# Shaping a minibinder against a bacterial EthD domain-containing protein

The target is an EthD domain-containing protein from bacteria.

Target sequence: MIKVLVAGKRKPGLSRHQMQHHALSVHADLVKSAPGFWQHCHRYVQNHVIGGFGLADGQLVTTDATDFDVVAEFWFDSTDSAMKAWTSDDYLNLLRPDELKIADSDAPFLMLYGTEHVIGGSDPAMRGSFS

Starting minibinder sequence: MKFSEAKKDKNFKFLFVAAFELKGKFYGAIFFQNKKTGKIKVYVKAPVKKMPKSDRDELKELVKKWLKKQFGITDADVRLFNPDDEDDDEV

Co-folded model of the target and the binder:
């Protein structure tokens, strides 16, 4: 089981609210309707960015200057499953065209993948549900 | 090297997947880095036998142009593959 984090920037000309609204409405509905993607992906979560900061070359940066607008999380059995999901007909023909309406394909993005380890939480529904 | 071999090769690190549009169709491209040389290797999933050579060459150029624009990479090895053909060949 691996978890993938994908952070992306909105298409030029959109506000953050416009991009996030589309992601949660239109795009989310398309994802729900993509069985070829769900054959490989176990869970999909959108994190709608409201703010943040970072350091680059020893300088403080803000999300408005460097910034990602949505951080998506995906769960797969392996990197091979992720490759299959993102080259699937449902992704390429249904999801990717809609992503291009709201995401800047020419902007920097971040993809990280690793193993998720849930250490604990105060909400019982959030503990131990992912195995 | 075939895509199926690259997935299993300890010297190839999976990087990411991106999609490229040619003539209204989207093609998924899988990116690896050779850990020994640092060179990027790209496998583009496509129906190779059904594509004219001009379209295959244009799709490769789209990937190479994107790598140059985004990362300054000019020496990537870009290869098209059809997983159905590779799967059939593995019998």
């Amino acid at each position: 089981m691996i978890k993938v984090l994908v952070a992306g920037k909105r298409k030029p000309g959109l506000s953050r609210h416009q991009m996030q609204h589309h992601a949660l409405s239109v795009h989310a509905d398309l994802v729900k309707s993509a069985p070829g993607f769900w054959q490989h992906c176990h869970r999909y979560v959108q994190n709608h960015v409201i703010g943040g900061f970072g350091l680059a070359d020893g300088q403080l940066v803000t999300t408005d200057a460097t910034d990602f607008d949505v951080v998506a999380e995906f769960w797969f059995d392996s990197t091979d499953s992720a490759m299959k999901a993102w080259t699937s007909d449902d992704y390429l023909n249904l999801l990717r065209p809609d992503e291009l309406k709201i995401a800047d394909s020419d902007a920097p993005f971040l993809m990280l993948y690793g193993t998720e380890h849930v250490i604990g939480g105060s909400d019982p529904a959030m503990r131990g549900s992912f195995s | 090297m075939k895509f199926s071999e690259a997935k299993k090769d300890k010297n190839f690190k999976f990087l990411f997947v991106a999609a490229f549009e040619l003539k209204g169709k989207f093609y998924g491209a899988i990116f690896f880095q050779n850990k020994k040389t640092g060179k990027i290797k790209v496998y583009v999933k496509a129906p190779v036998k059904k594509m004219p050579k001009s379209d295959r060459d244009e799709l490769k150029e789209l990937v190479k142009k994107w790598l140059k624009k985004q990362f300054g990479i000019t020496d990537a090895d870009v290869r098209l593959f059809n997983p159905d053909d590779e799967d059939d060949d593995e019998v």

All structures and binding effects described here are predicted by computation, and none has been measured.

## The binder's sheet and flanking helices

The first mutant carries V17I, in the binder's first strand, and ranks worse than the starting design. V17 rests against target M83 and W86, and isoleucine touches the same pair. Both side chains are hydrophobic and branch next to the backbone, so the chemistry hardly changes. The extra carbon may fit awkwardly, but the contacts do not explain the drop. The starting design remains the running best.

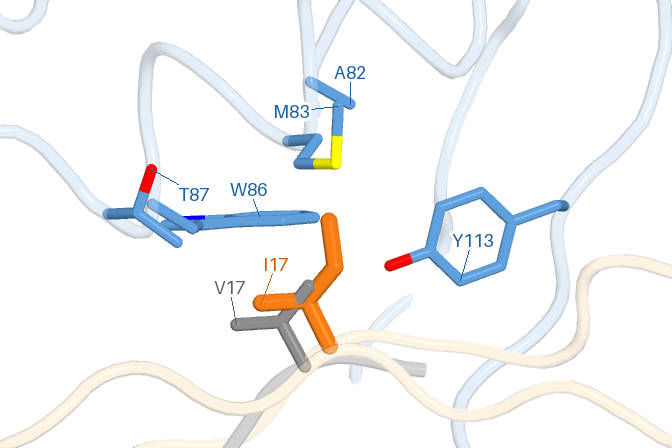
V17I near target M83 and W86, with the old side chain in gray, the new one in orange and target residues in blue. In every panel, a dashed line is a polar contact in that particular model; only those that persist from model to model count as bonds in the text.

With W66Y, in the binder's second helix, predicted affinity is about the same. The tryptophan lies against target F109, whereas the smaller tyrosine only grazes it. Since loosening this contact costs so little, it probably contributes little. The replacement is not kept.

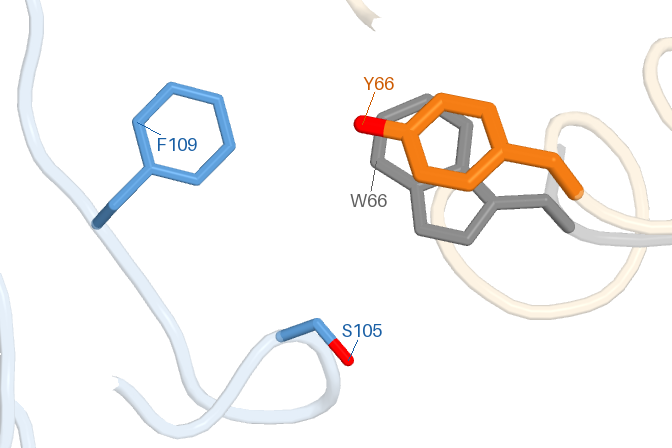
W66Y beside target S105 and F109.

Combining F3Y, K7S, F14V and F26W sends computed binding far down. In the running best, binder F3 and K7 touch target M83 from the first helix, and K7 forms a salt bridge with target D80. On the binder's strands, F14 covers target T79, M83 and Y113, while F26 meets target L92, R96, P97 and L100. The mutant cannot be placed reliably on the target. Shrinking F14 could leave a gap and enlarging F26 could cause crowding, but no replacement can be blamed individually.

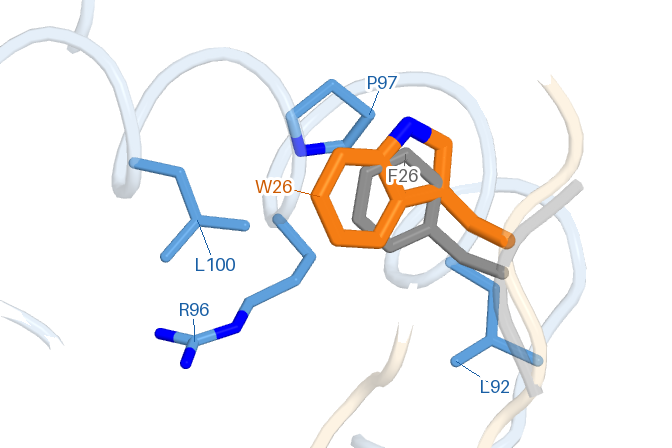
F26W among target L92, R96, P97 and L100.

The mutant with F14T, V17Y, I30Y and K45Y, all in the binder's sheet, ranks far worse. The original F14, V17 and I30 gather around target M83, and binder K45 donates a hydrogen bond to the backbone of target T87. No dependable arrangement emerges for the mutant. Removing one ring from a hydrophobic cluster while inserting others where smaller residues sat plausibly spoils its shape.

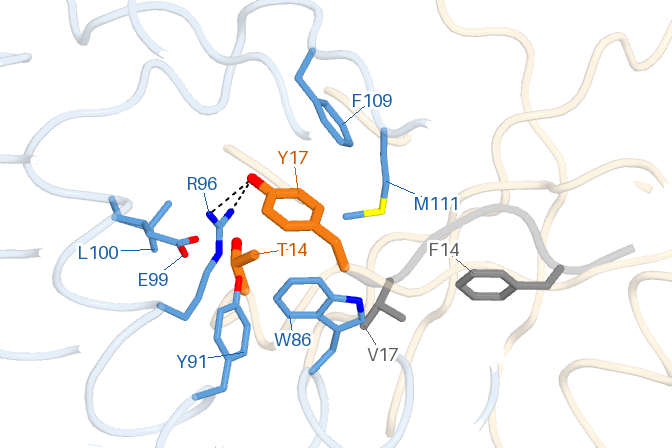
V17Y and F14T, with target residues including W86, R96, F109 and M111.

Predicted affinity is lower for F16V together with I30M. Before the change, F16 on the binder's first strand contacts target M111, and I30 on the second contacts target M83 and T87. The new contacts are uncertain. Both replacements remain hydrophobic, which suggests that size and shape also matter at one or both positions: valine has less reach than phenylalanine, and methionine is more flexible than isoleucine.

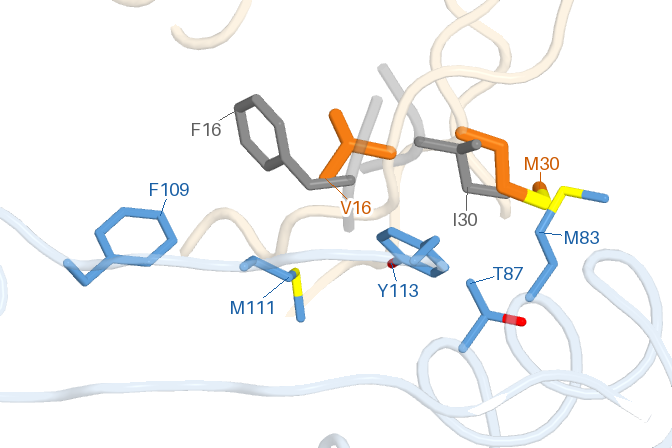
I30M and F16V near target M83, T87, F109, M111 and Y113.

A19L, alone in the binder's first strand, ranks far worse. The alanine's methyl group sits against target R96, and with leucine the model no longer settles on a trustworthy complex. When a side chain as short as alanine already reaches the target, there may be little space for anything larger. Crowding is therefore a reasonable inference.

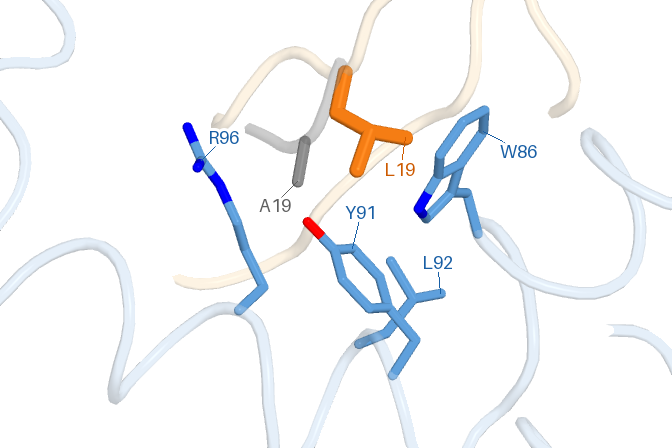
A19L near target W86, Y91, L92 and R96.

## Polar contacts with target D80, T87 and D106

Computed binding goes down with K69H, in the binder's second helix. K69 forms a salt bridge with D106 in a target loop. Histidine is shorter and mostly uncharged at neutral pH, so it probably cannot maintain that pairing, although the mutant's placement is too uncertain to confirm this.

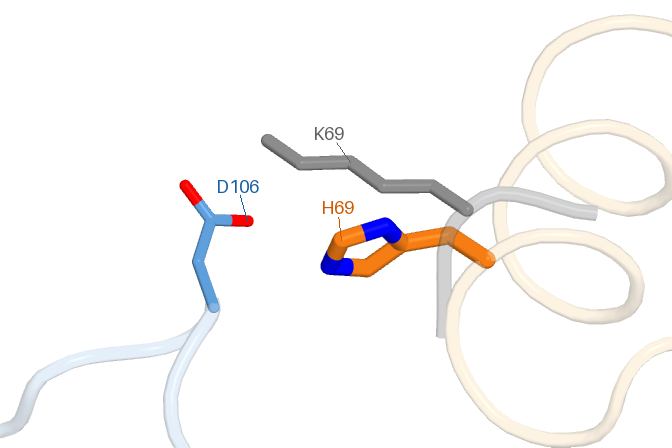
K69H beside target D106.

In the binder's first helix, K7A ranks worse. Lysine does two jobs here: its charged tip pairs with target D80, and it also leans on target M83. Alanine has neither the charge nor the length. The mutant yields no reliable structure, but this single replacement suggests that at least one of those jobs matters.

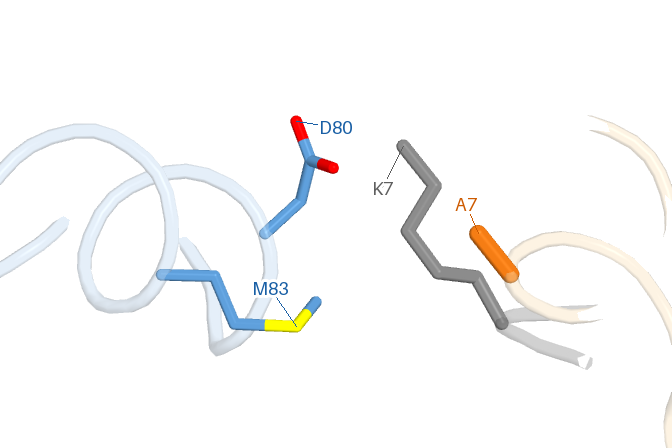
K7A near target D80 and M83.

For K7R, A19G, K45G and K69R together, predicted affinity is far lower. Arginine could in principle preserve the salt bridges to target D80 and D106. The glycines, however, remove the side chains that meet target R96 and T87, and glycine tends to destabilize strands. That makes them plausible culprits, though the new contacts are unresolved and the arginines are not tested separately.

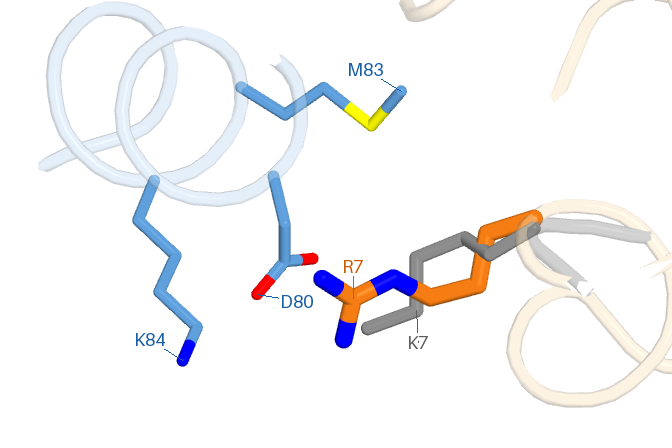
K7R near target D80, M83 and K84, with the mutant laid onto the earlier design's pose.

Pairing L15Y in the binder's first strand with K45R in its third takes computed binding far down. L15 only brushes target M111 and Y113, while K45 bonds to the backbone of target T87. How the mutant sits is unclear. Tyrosine might disturb the binder's own packing, or arginine's broader tip might miss the hydrogen bond.

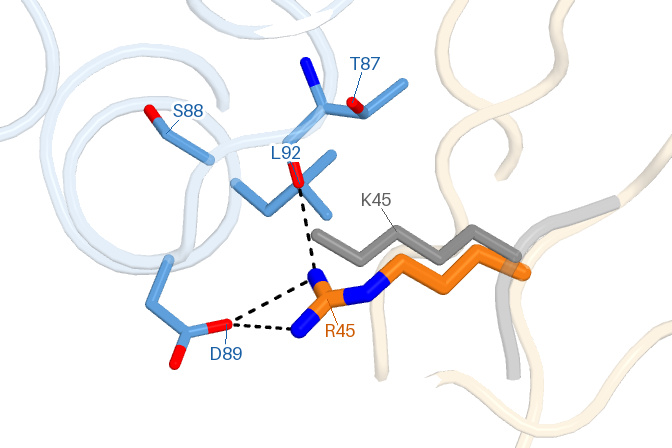
K45R from the L15Y mutant, near target T87, S88, D89 and L92.

When K45R comes with W66Y instead, the mutant ranks worse. The original residues contact target T87 and F109, respectively, and their successors cannot be positioned with confidence. Because W66Y alone makes little difference, suspicion falls on K45R. Keeping a positive charge is apparently not enough, perhaps because a hydrogen bond to the backbone demands a particular reach and angle.

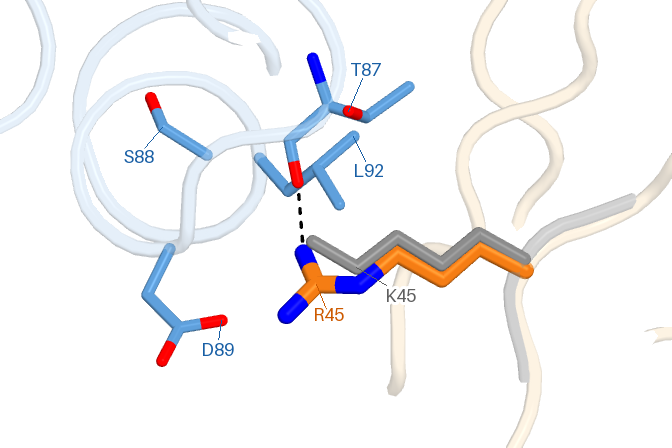
K45R from the W66Y mutant, near target T87, S88, D89 and L92.

K45P with Q70K gives lower predicted affinity. Both original side chains form hydrogen bonds to the target's backbone, K45 at T87 and Q70, from the binder's second helix, at D106. Proline cannot donate such a bond and fits poorly in most strands. This could explain the result, but the modelled complex is unreliable and Q70K may contribute. The starting design is still the running best.

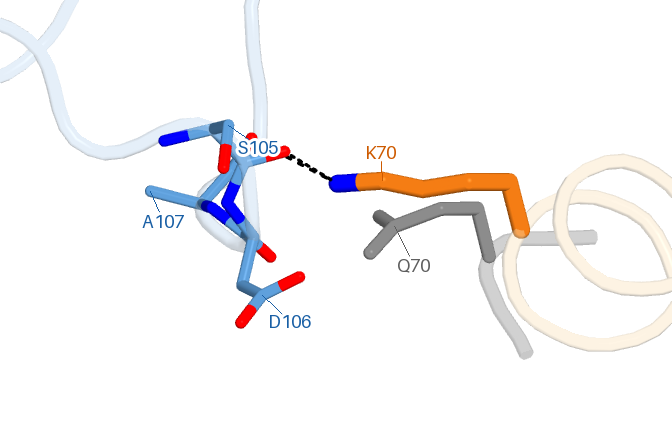
Q70K near target S105, D106 and A107.

## The strands facing target R96

A18Y, in the binder's first strand, ranks better. Alanine here makes no consistent contact with the target. Tyrosine lays its ring against target F109 and forms hydrogen bonds with target R96 and the backbone of target S105. A ring tipped with a hydroxyl suits a site where hydrophobic and polar groups lie close together, and these new contacts probably account for the gain. Notice how differently the neighboring A19 responds to a larger residue: adjacent side chains on a strand point to opposite faces of the sheet. A18Y is carried forward in the new running best.

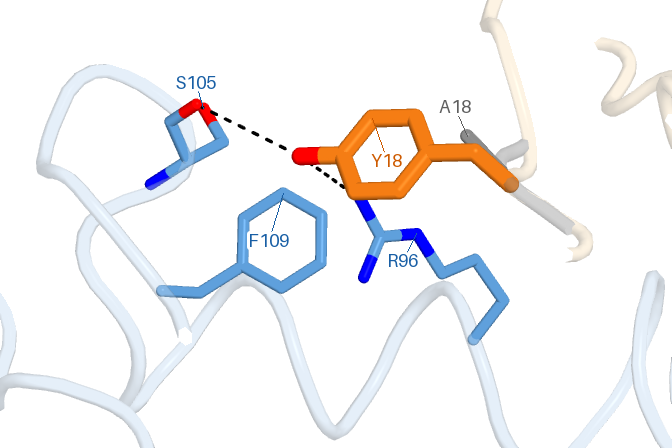
A18Y among target R96, S105 and F109.

Adding F26Y and K45N to that design lowers computed binding. Binder Y26 retains the phenylalanine's contacts with target L92, R96, P97 and L100, but the short N45 scarcely reaches target T87, and that hydrogen bond is lost. A backbone hydrogen bond appears between binder A19 and target R96 without rescuing the mutant. The cost may come from the lost bond, from a hydroxyl in a largely hydrophobic patch, or from both.

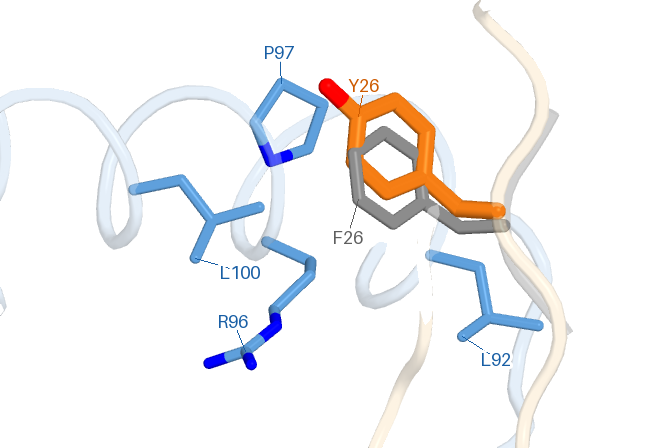
F26Y against target L92, R96, P97 and L100.

## Around target M83 and the rim of the interface

With K13V, V17I, K35L and P83Y, predicted affinity is higher. Binder position 13 still only skims target Y113, position 17 still meets target M83 and W86, and position 35, in a loop, has no stable target contact before or after. The clear difference is at another binder loop position, where Y83 reaches target K84 as the proline did not. An aromatic ring can lie favorably along a lysine side chain, but this mutant does not isolate that effect. V17I, unfavorable alone in the starting design, may behave differently here or simply be outweighed. All four replacements join the running best.

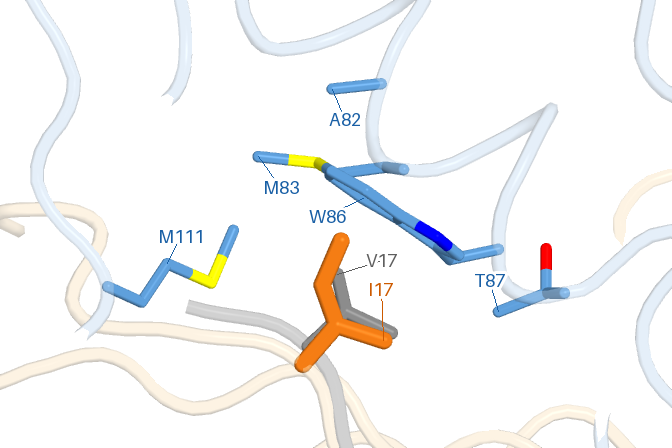
V17I near target A82, M83, W86, T87 and M111.

The combination of K7M, Y27M, W66M and Q70R leaves computed binding essentially unchanged. Binder M7 touches target D80 and M83 but forms no salt bridge, M27 stays at the fringe of target L92, and M66 lets go of target F109. Binder R70, by contrast, rests on target D106 and bonds to the backbone of target S105 and A107, where Q70 in the running best hardly engages.

Elsewhere, binder I17 gains contact with target A82, and A19 gains its backbone bond to target R96. Binder Y18 loses its bond to target S105, and F32 parts from target M83. Gains and losses may roughly cancel, and none of these replacements is kept.

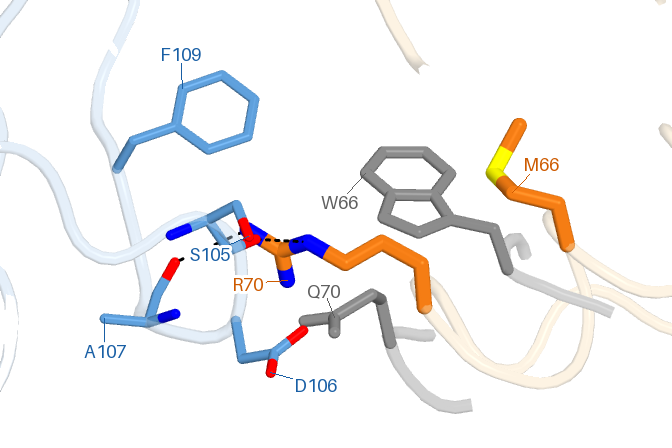
Q70R and W66M near target S105, D106, A107 and F109.

The mutant with A6L in the binder's first helix and Y27W in its second strand ranks better. Direct contacts do not explain why: position 6 has no lasting contact with the target, and either ring at position 27 only grazes target L92. Binder F3 loses contact with target M83, while the backbone bond from binder A19 to target R96 appears, as it also does in mutants that bring no improvement. The larger side chains may act through the binder's own packing. Both are kept.

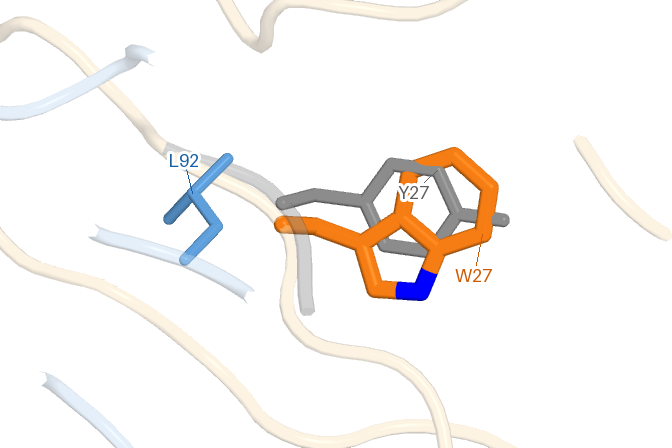
Y27W beside target L92.

## The whole interface

The overall best design carries A6L, K13V, V17I, A18Y, Y27W, K35L and P83Y. It ranks far better than the start, and its interface is predicted with confidence.

Final sequence: MKFSELKKDKNFVFLFIYAFELKGKFWGAIFFQNLKTGKIKVYVKAPVKKMPKSDRDELKELVKKWLKKQFGITDADVRLFNYDDEDDDEV

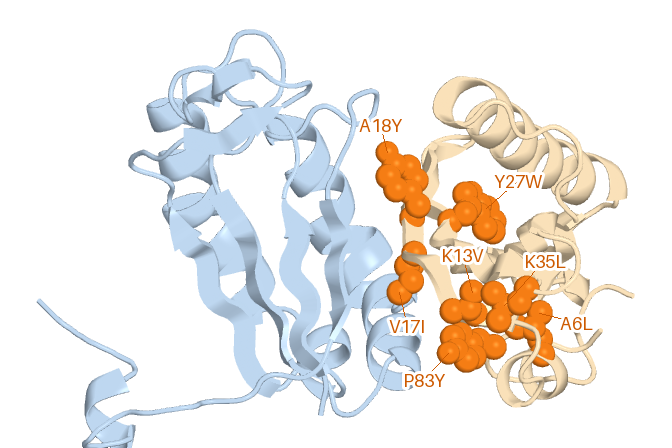
The final complex, with the target in pale blue, the binder in pale orange and side chains that differ from the start as orange spheres.

The predictions favor a closely fitted hydrophobic surface around target M83. Binder F14, I17, I30 and F32 supply it, with F14 also making a backbone hydrogen bond to target Y113 and binder Y83 extending the cover over target M83 and K84. A second patch centers on target R96, where the favored binder residues are phenylalanine at 26, a small alanine at 19 and tyrosine at 18. That tyrosine, the only replacement shown to help by itself, combines hydrogen bonds with packing against target F109, which binder F16 also contacts in the final model.

Around these patches, the predictions favor lysines at binder positions 7 and 69 to pair with target D80 and D106, and at 45 to reach the backbone of target T87. Binder position 66 appears more tolerant. They argue against adding bulk at 19, removing a salt bridge without compensation, or reshaping several central hydrophobic residues at once. The best-supported route to higher predicted affinity is to preserve those contacts and give an idle position, such as binder 18, a side chain that matches both the hydrophobic and the polar groups within its reach.